# Shaping a helical minibinder against FlhC

How can a small helical protein grip a surface that mixes oily patches with charged and polar groups? Nonpolar side chains must fit closely, and polar ones must find partners to replace the water they shed. Our target is the transcriptional activator FlhC from Nitrosomonas, possibly just one domain of it, and our binder has 66 residues.

Target: MVATRELEKLNLAFDLLNAGLRISFVNEETLIDKRTLRLWWKEKHGRPLSKGRRLNSIQGFIKSYEIAANLSAFISLHKHLYGSDFSIKMLYRIWKEYQLTCGDLDINIAYLSLRDIRRGTVCLSYCNCCKIDFVYDAANRYTSRCPFCKNPVIKN

Starting binder: NELDKELRELIKEYYELAKFARKKFKELKESGASKEKIKKFQKLISFENKEFSKEFKKMRKKLEKE

Here is the predicted structure of the unmutated complex.
Amino acid sequence: MVATRELEKLNLAFDLLNAGLRISFVNEETLIDKRTLRLWWKEKHGRPLSKGRRLNSIQGFIKSYEIAANLSAFISLHKHLYGSDFSIKMLYRIWKEYQLTCGDLDINIAYLSLRDIRRGTVCLSYCNCCKIDFVYDAANRYTSRCPFCKNPVIKN
Amino acid sequence: NELDKELRELIKEYYELAKFARKKFKELKESGASKEKIKKFQKLISFENKEFSKEFKKMRKKLEKE
């Protein structure tokens, strides 16, 4: 039982790394230390785990209304399925199916958006025009209004 | 695996609704559609989102049993 659960956690961590989730996020969500994760990666792939760019906010990654809309659609899907709950296993499962059907979405942006929504530093707003949720952050041009219709945040 | 395929189809259908809504609202605004016509379409999208919420709830229960 315990050994099987540990193996499942290790496999999940590996799937997350392969999906491109930053090692610090994988460590945080799985509690598997970074040294173990790096060793594993090297053994499996024959090369060291690449360093990704430092990712501390969604601001540098949302550079168009199309990207904002894709992120908002994904976060809306997650909300429909899980409400305010979060599970890294379920994020990966939903993200994987999204990638196969809907388009390229960086799993780190999806992860950070959900984390920041839980922390209250980014909001999930509702567009009364489109009747759909969107990721809102006033600091970014592309997330300071509905990315679908581009109307400002107004209750109507 | 089978459940993943069901999830994939539901995700696809929801994403197509979002794309359809974006395209249609843009068309309605550009054509100068009346407030009544826009409101009618808003009600349709709202209804479709409520139906998807029901389907996602069912899907979550299936995923939790796996």

The binder's two helices lie across a helical face of the target and reach a neighbouring region of cysteine-rich loops. All structures here are computed, and every verdict on binding is a prediction from the modelled interface, not a measurement. Each mutant is compared with the template, the best design so far. Mutations are always in the binder.

## Tyr14 to Thr

Tyr14, in the first helix, lies against the target's Ser76, Leu77 and His80, hydrogen-bonding to the histidine. If Thr is engineered in here, the target is predicted to find the binder a looser partner. No reliable bound arrangement emerges. Threonine is probably too short to replace the ring, and it suits helices less well.

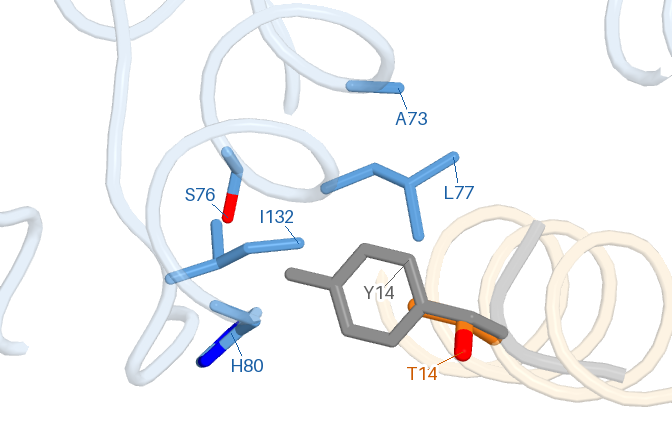
Tyr14 to Thr near Ser76, Leu77 and His80, with the old side chain gray, the new one orange and target residues blue. In every panel, a dashed line is a polar contact in that particular model; a bond that most other predictions lack is treated as absent in the text.

## Tyr15 to Lys

Next door, Tyr15 rests on the target's Tyr98 and Cys102, with hydrogen bonds to Asn70 and the Cys102 backbone. The lysine mutant is a predicted regression from the template. Its placement is also uncertain, so we can only suppose that a slender chain ending in an amine replaces the flat, polar ring poorly.

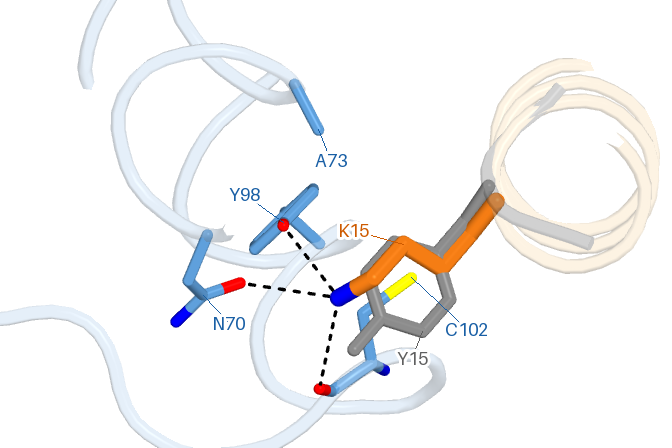
Tyr15 to Lys, with the target's Asn70, Tyr98 and Cys102.

## Leu7 to Phe

Leu7, early in the first helix, leans on the target's Glu97. Predicted affinity for the Phe mutant stays about the same. The ring also reaches the target's Leu81, Arg93 and Ile94, but the binder's Met59 leaves Leu81 and hydrogen bonds lapse elsewhere. Gains and losses may cancel.

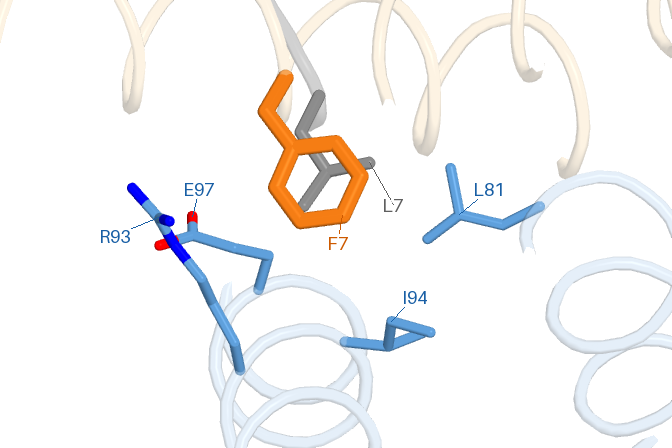
Leu7 to Phe, with the target's Leu81, Arg93, Ile94 and Glu97.

## Ser46 to Glu

Ser46, in the second helix, touches the target's Lys131. With Glu here, the target is expected to find a tighter partner, and this mutant becomes the template. Glu46 touches the same lysine without a modelled salt bridge, so the contacts leave the gain unexplained. Nearby opposite charges, or a steadier helix, could contribute.

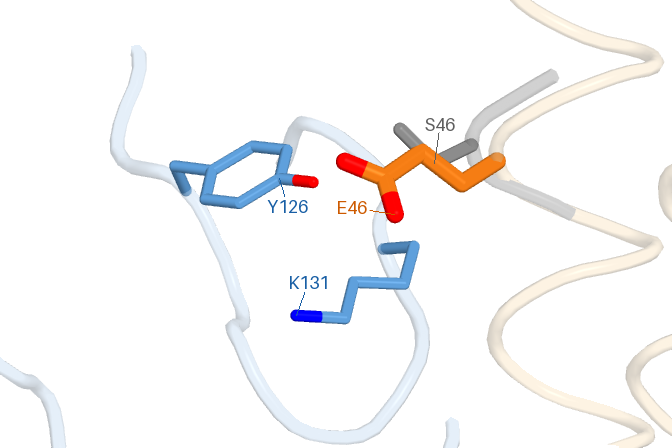
Ser46 to Glu, with the target's Tyr126 and Lys131.

## Ala18 to His

Ala18, midway along the first helix, has no lasting contact with the target. Histidine is a predicted improvement on the template and is carried forward. Its ring meets the target's Ala73 and Ile132, apparently filling space between a helix and a strand that a methyl group leaves empty.

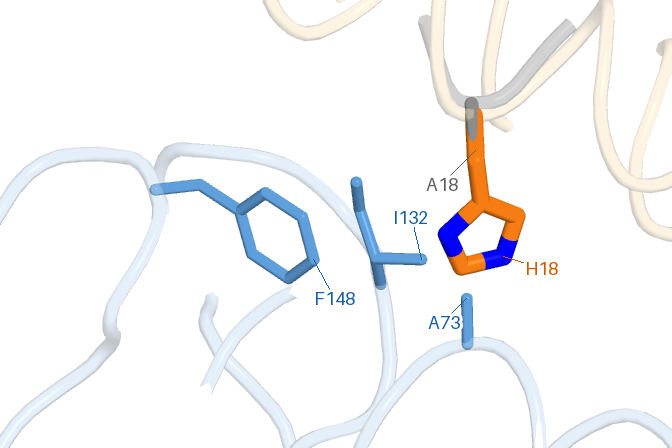
Ala18 to His, with the target's Ala73, Ile132 and Phe148.

## Asp4 to Gln and Ile45 to Asp

Asp4 forms a salt bridge with the target's Arg93, while Ile45 lies against the target's Lys131. Predicted affinity for the double mutant falls sharply. The binder docks differently, with Gln4 grazing the target's Thr4 and Asp45 pairing with its Arg35. Losing either original contact might unsettle the binder, but we cannot apportion the blame.

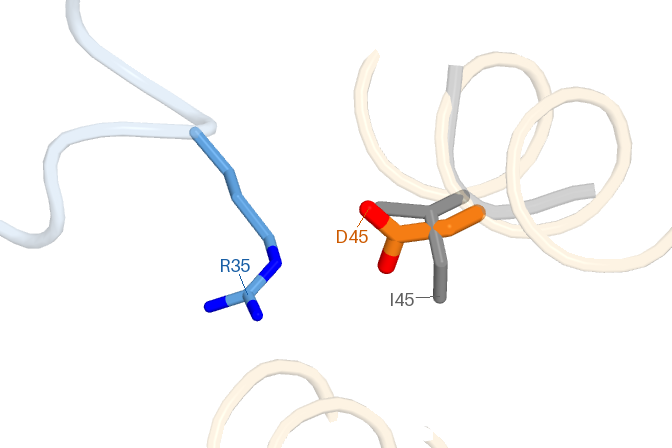
Ile45 to Asp, with the target's Arg35 and the old binder laid onto the new pose.

## Arg22 to Phe and Lys39 to Glu

Arg22 pairs with the target's Glu66 and touches its Phe148; Lys39 makes no regular contact. With both mutations, the target is predicted to find a tighter partner, and both enter the template. Phe22 settles among the target's Ala69, Ile132, Phe134 and Phe148, while Glu39 stays clear. Burying a ring plausibly outweighs the lost salt bridge, although the charge reversal at position 39 may also help.

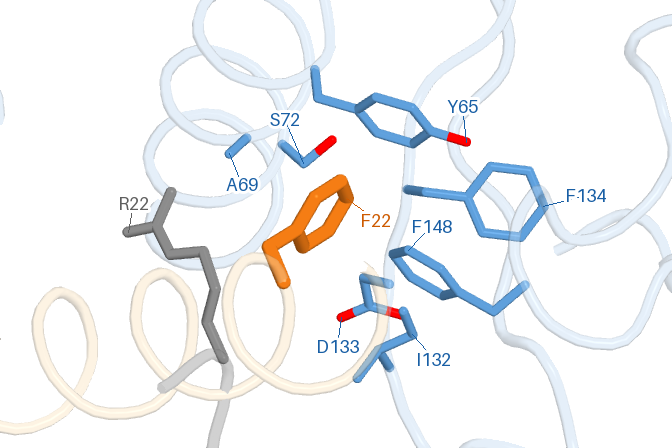
Arg22 to Phe, with the target's Ala69, Ile132, Phe134 and Phe148.

## Tyr15 to Arg

In the current template, Tyr15 contacts the target's Ala73, Tyr98 and Cys102, hydrogen-bonding to the Cys102 backbone. Arginine registers as a predicted improvement and joins the template. It lies along the target's Tyr98, Thr101 and Gly103, with hydrogen bonds to the Thr101 side chain and the backbones of Thr101 and Cys102.

Why should it differ from lysine? Its guanidinium group is flat, like a ring, and offers several donors to the carbonyls where the target's helix ends. Shape probably matters beyond charge, though lysine was tried in an earlier template.

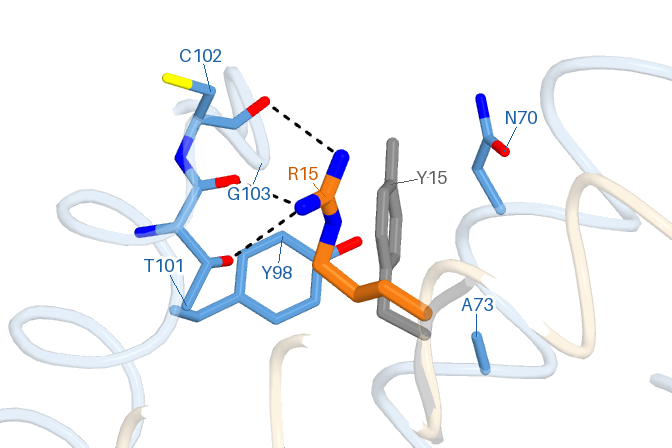
Tyr15 to Arg, with the target's Tyr98, Thr101, Cys102 and Gly103.

## Arg60 to Met and Glu66 to Lys

Arg60 rests on the target's Leu81 and Tyr82, and the binder's terminal Glu66 pairs with the target's Arg93. Predicted affinity for this mutant drops steeply. Met60 keeps only Leu81, and Lys66 brings positive charge close to Arg93. Repulsion is a likely cause, but lost packing could share responsibility.

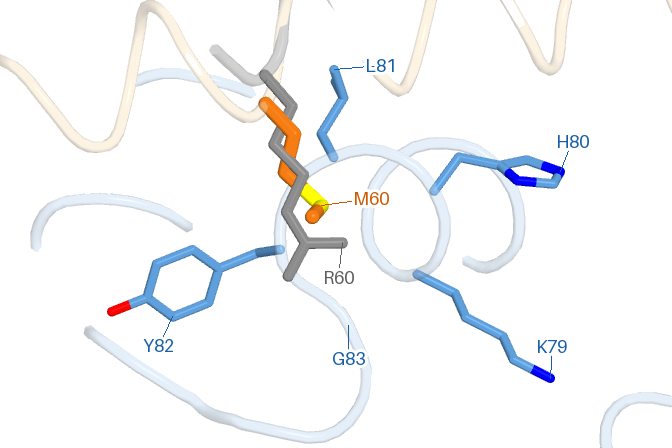
Arg60 to Met, with the target's Leu81 and Tyr82.

## Phe22 to Trp

Phe22 now sits among the target's Tyr65, Glu66, Ala69, Pro147 and Phe148. Put Trp here, and the target is expected to find a much looser partner. The indole keeps Tyr65, Ala69 and Phe148 but loses the others, suggesting that the larger ring cannot seat as well.

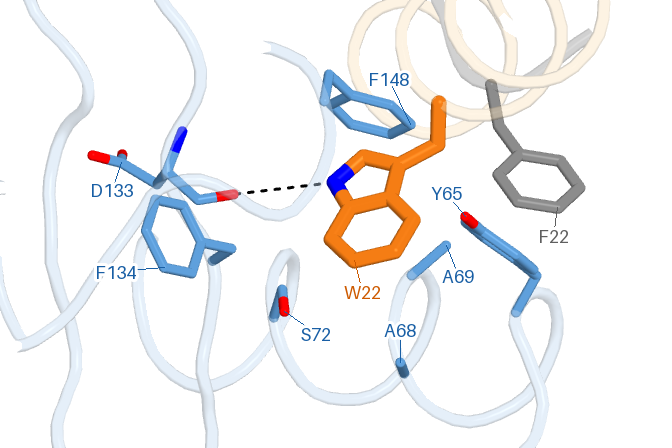
Phe22 to Trp, with the target's Tyr65, Ala69 and Phe148.

## Tyr14 to Phe and Gln42 to His

Tyr14 now lies on the target's Ser76 and Leu77, hydrogen-bonding to the serine. Gln42 touches the target's Cys129 and bonds to its backbone. The prediction for this pair is essentially no change, so the template stays. Phe14 covers the target's Ala73, Ser76, Leu77 and His80, while His42 reproduces the glutamine's contacts. Recalling threonine, we infer that the ring at position 14 matters more than the hydroxyl.

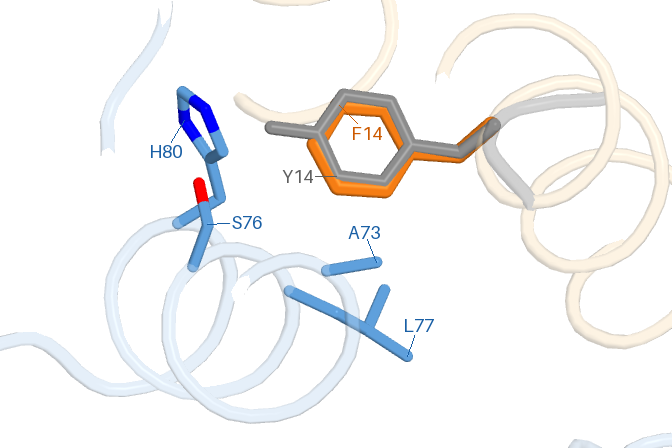
Tyr14 to Phe, with the target's Ala73, Ser76, Leu77 and His80.

## Phe25 to Leu

Phe25 contacts the target's Cys130 and Phe148. Predicted affinity for the Leu mutant goes down. Leucine keeps Phe148 but trades Cys130 for Cys149. A broad ring probably spans these loops better than a branched chain does.

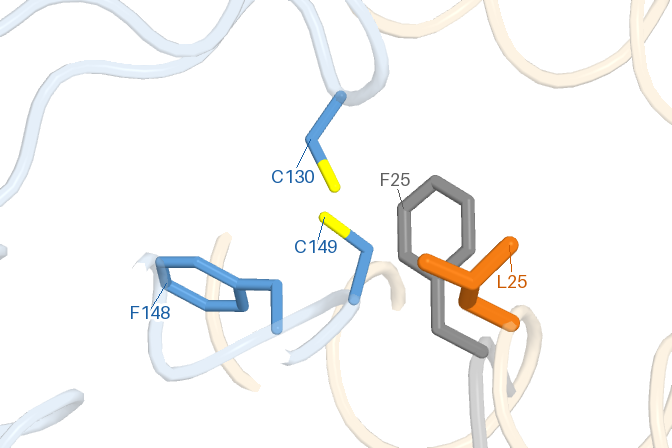
Phe25 to Leu, with the target's Cys130, Phe148 and Cys149.

## Leu63 to Ser

Leu63, late in the second helix, only brushes the target's Leu81 and Arg93. With Ser here, the target is predicted to find a far looser partner. Serine makes no lasting contact, and the salt bridge from the binder's Glu66 to Arg93 disappears. So slight a contact hardly explains the loss; leucine may instead brace this end of the binder.

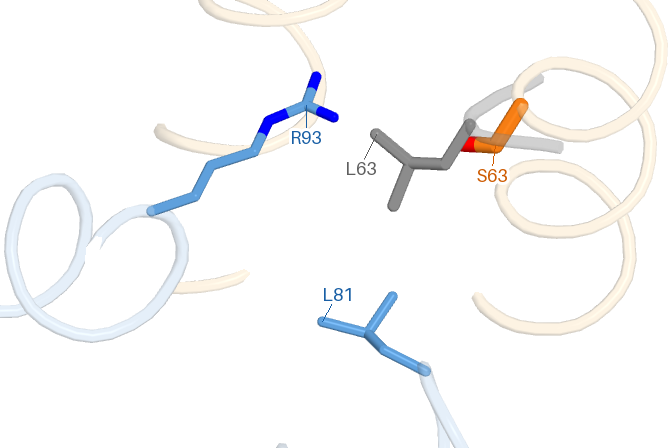
Leu63 to Ser, with the target's Leu81 and Arg93.

## Ala21 to Pro

Ala21, within the first helix, touches the target's Phe148. Proline is a predicted step back from the template. That contact vanishes, and the neighbouring Phe22 loses the target's Tyr65 and Glu66. Lacking a backbone NH, proline probably distorts the helix.

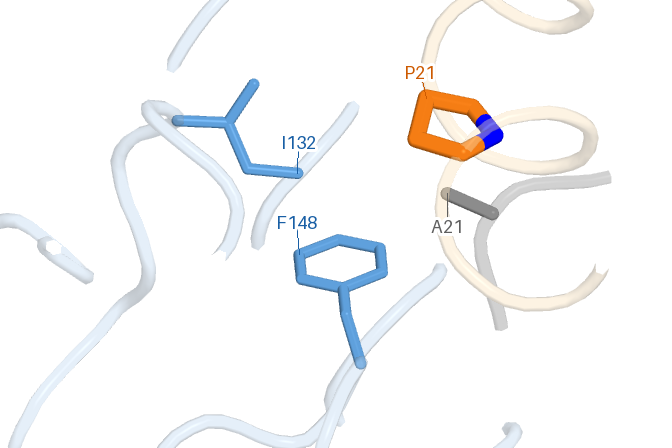
Ala21 to Pro, with the target's Ile132 and Phe148.

## Lys29 to Glu and Gln42 to His

Lys29 skims the target's Cys149 and Lys150, while Gln42 holds its Cys129. Predicted affinity is about unchanged, and neither mutation is kept. Glu29 only grazes Lys150; His42 retains the backbone hydrogen bond and also touches the target's Cys130. Position 29 may be too peripheral for its charge to matter much.

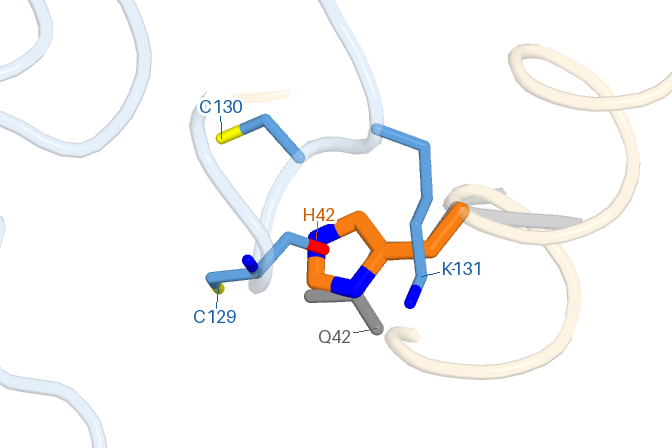
Gln42 to His, with the target's Cys129, Cys130 and Lys131.

## Phe56 to Gly

Phe56, in the second helix, covers the target's Leu77, His80 and Leu81. Given Gly here, the target is expected to find a looser partner. Glycine scarcely reaches the patch, although the binder's Phe52 now contacts Leu77 and His80. That substitute seems insufficient, and glycine may also weaken the helix.

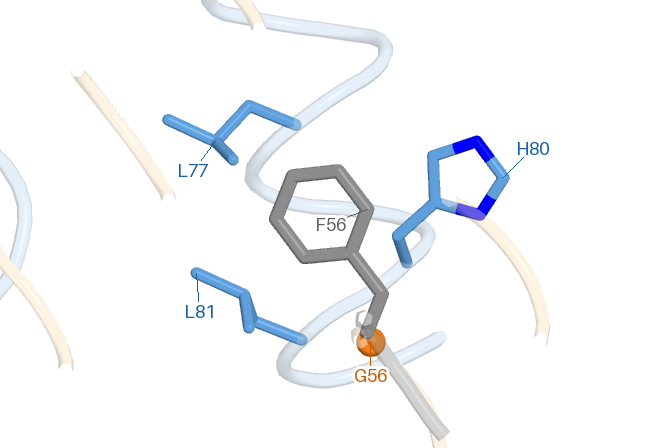
Phe56 to Gly, with the target's Leu77, His80 and Leu81.

## His18 to Asn

His18 now touches the target's Ala73, Ile132 and Phe148. Asparagine marks a large predicted regression. It reaches only Ala73, and the binder's Ala21 loses Phe148 too. Like alanine, it seems too small to bridge this largely nonpolar gap.

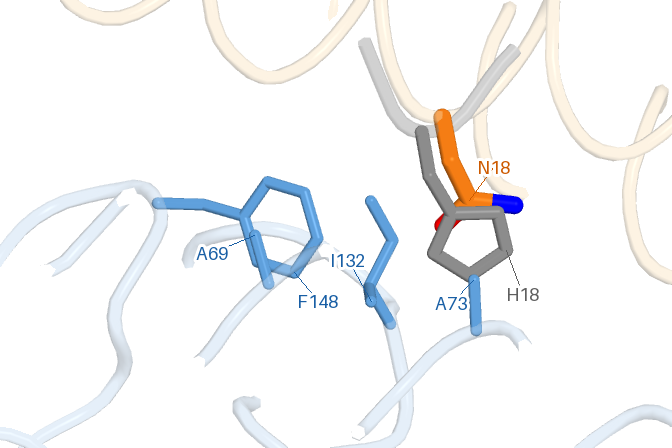
His18 to Asn, with the target's Ala73, Ile132 and Phe148.

## What this target wants

The overall best design carries Tyr15 to Arg, Ala18 to His, Arg22 to Phe, Lys39 to Glu and Ser46 to Glu. It is predicted to bind far better than the starting binder, with a confidently modelled interface.

Final binder: NELDKELRELIKEYRELHKFAFKKFKELKESGASKEKIEKFQKLIEFENKEFSKEFKKMRKKLEKE

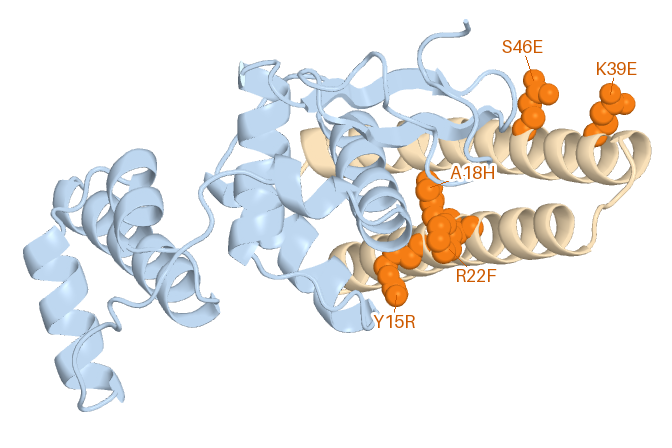
The final complex, with the target pale blue, the binder pale orange and side chains that differ from the start as orange spheres.

The predictions favor well-fitted rings along the first helix: Tyr or Phe at 14 over the target's Ser76 and Leu77, His at 18 between its Ala73 and Ile132, and Phe at 22 and 25 around its Phe148. At binder position 15 they favor Arg, which can hydrogen-bond to the backbone of the target's Thr101 and Cys102.

On the second helix, they favor Glu46 beside the target's Lys131, Phe56 over its Leu77 and Leu81, and Leu63 as a possible brace. Keeping the binder's acidic Asp4 and Glu66 near the target's Arg93 looks prudent, although each was changed only in a double mutant.

They argue against shrinking the rings, enlarging Phe22 to Trp, using Lys at 15, or putting proline or glycine into the contacting helices. Extra contacts alone, as with Phe7, need not raise predicted affinity.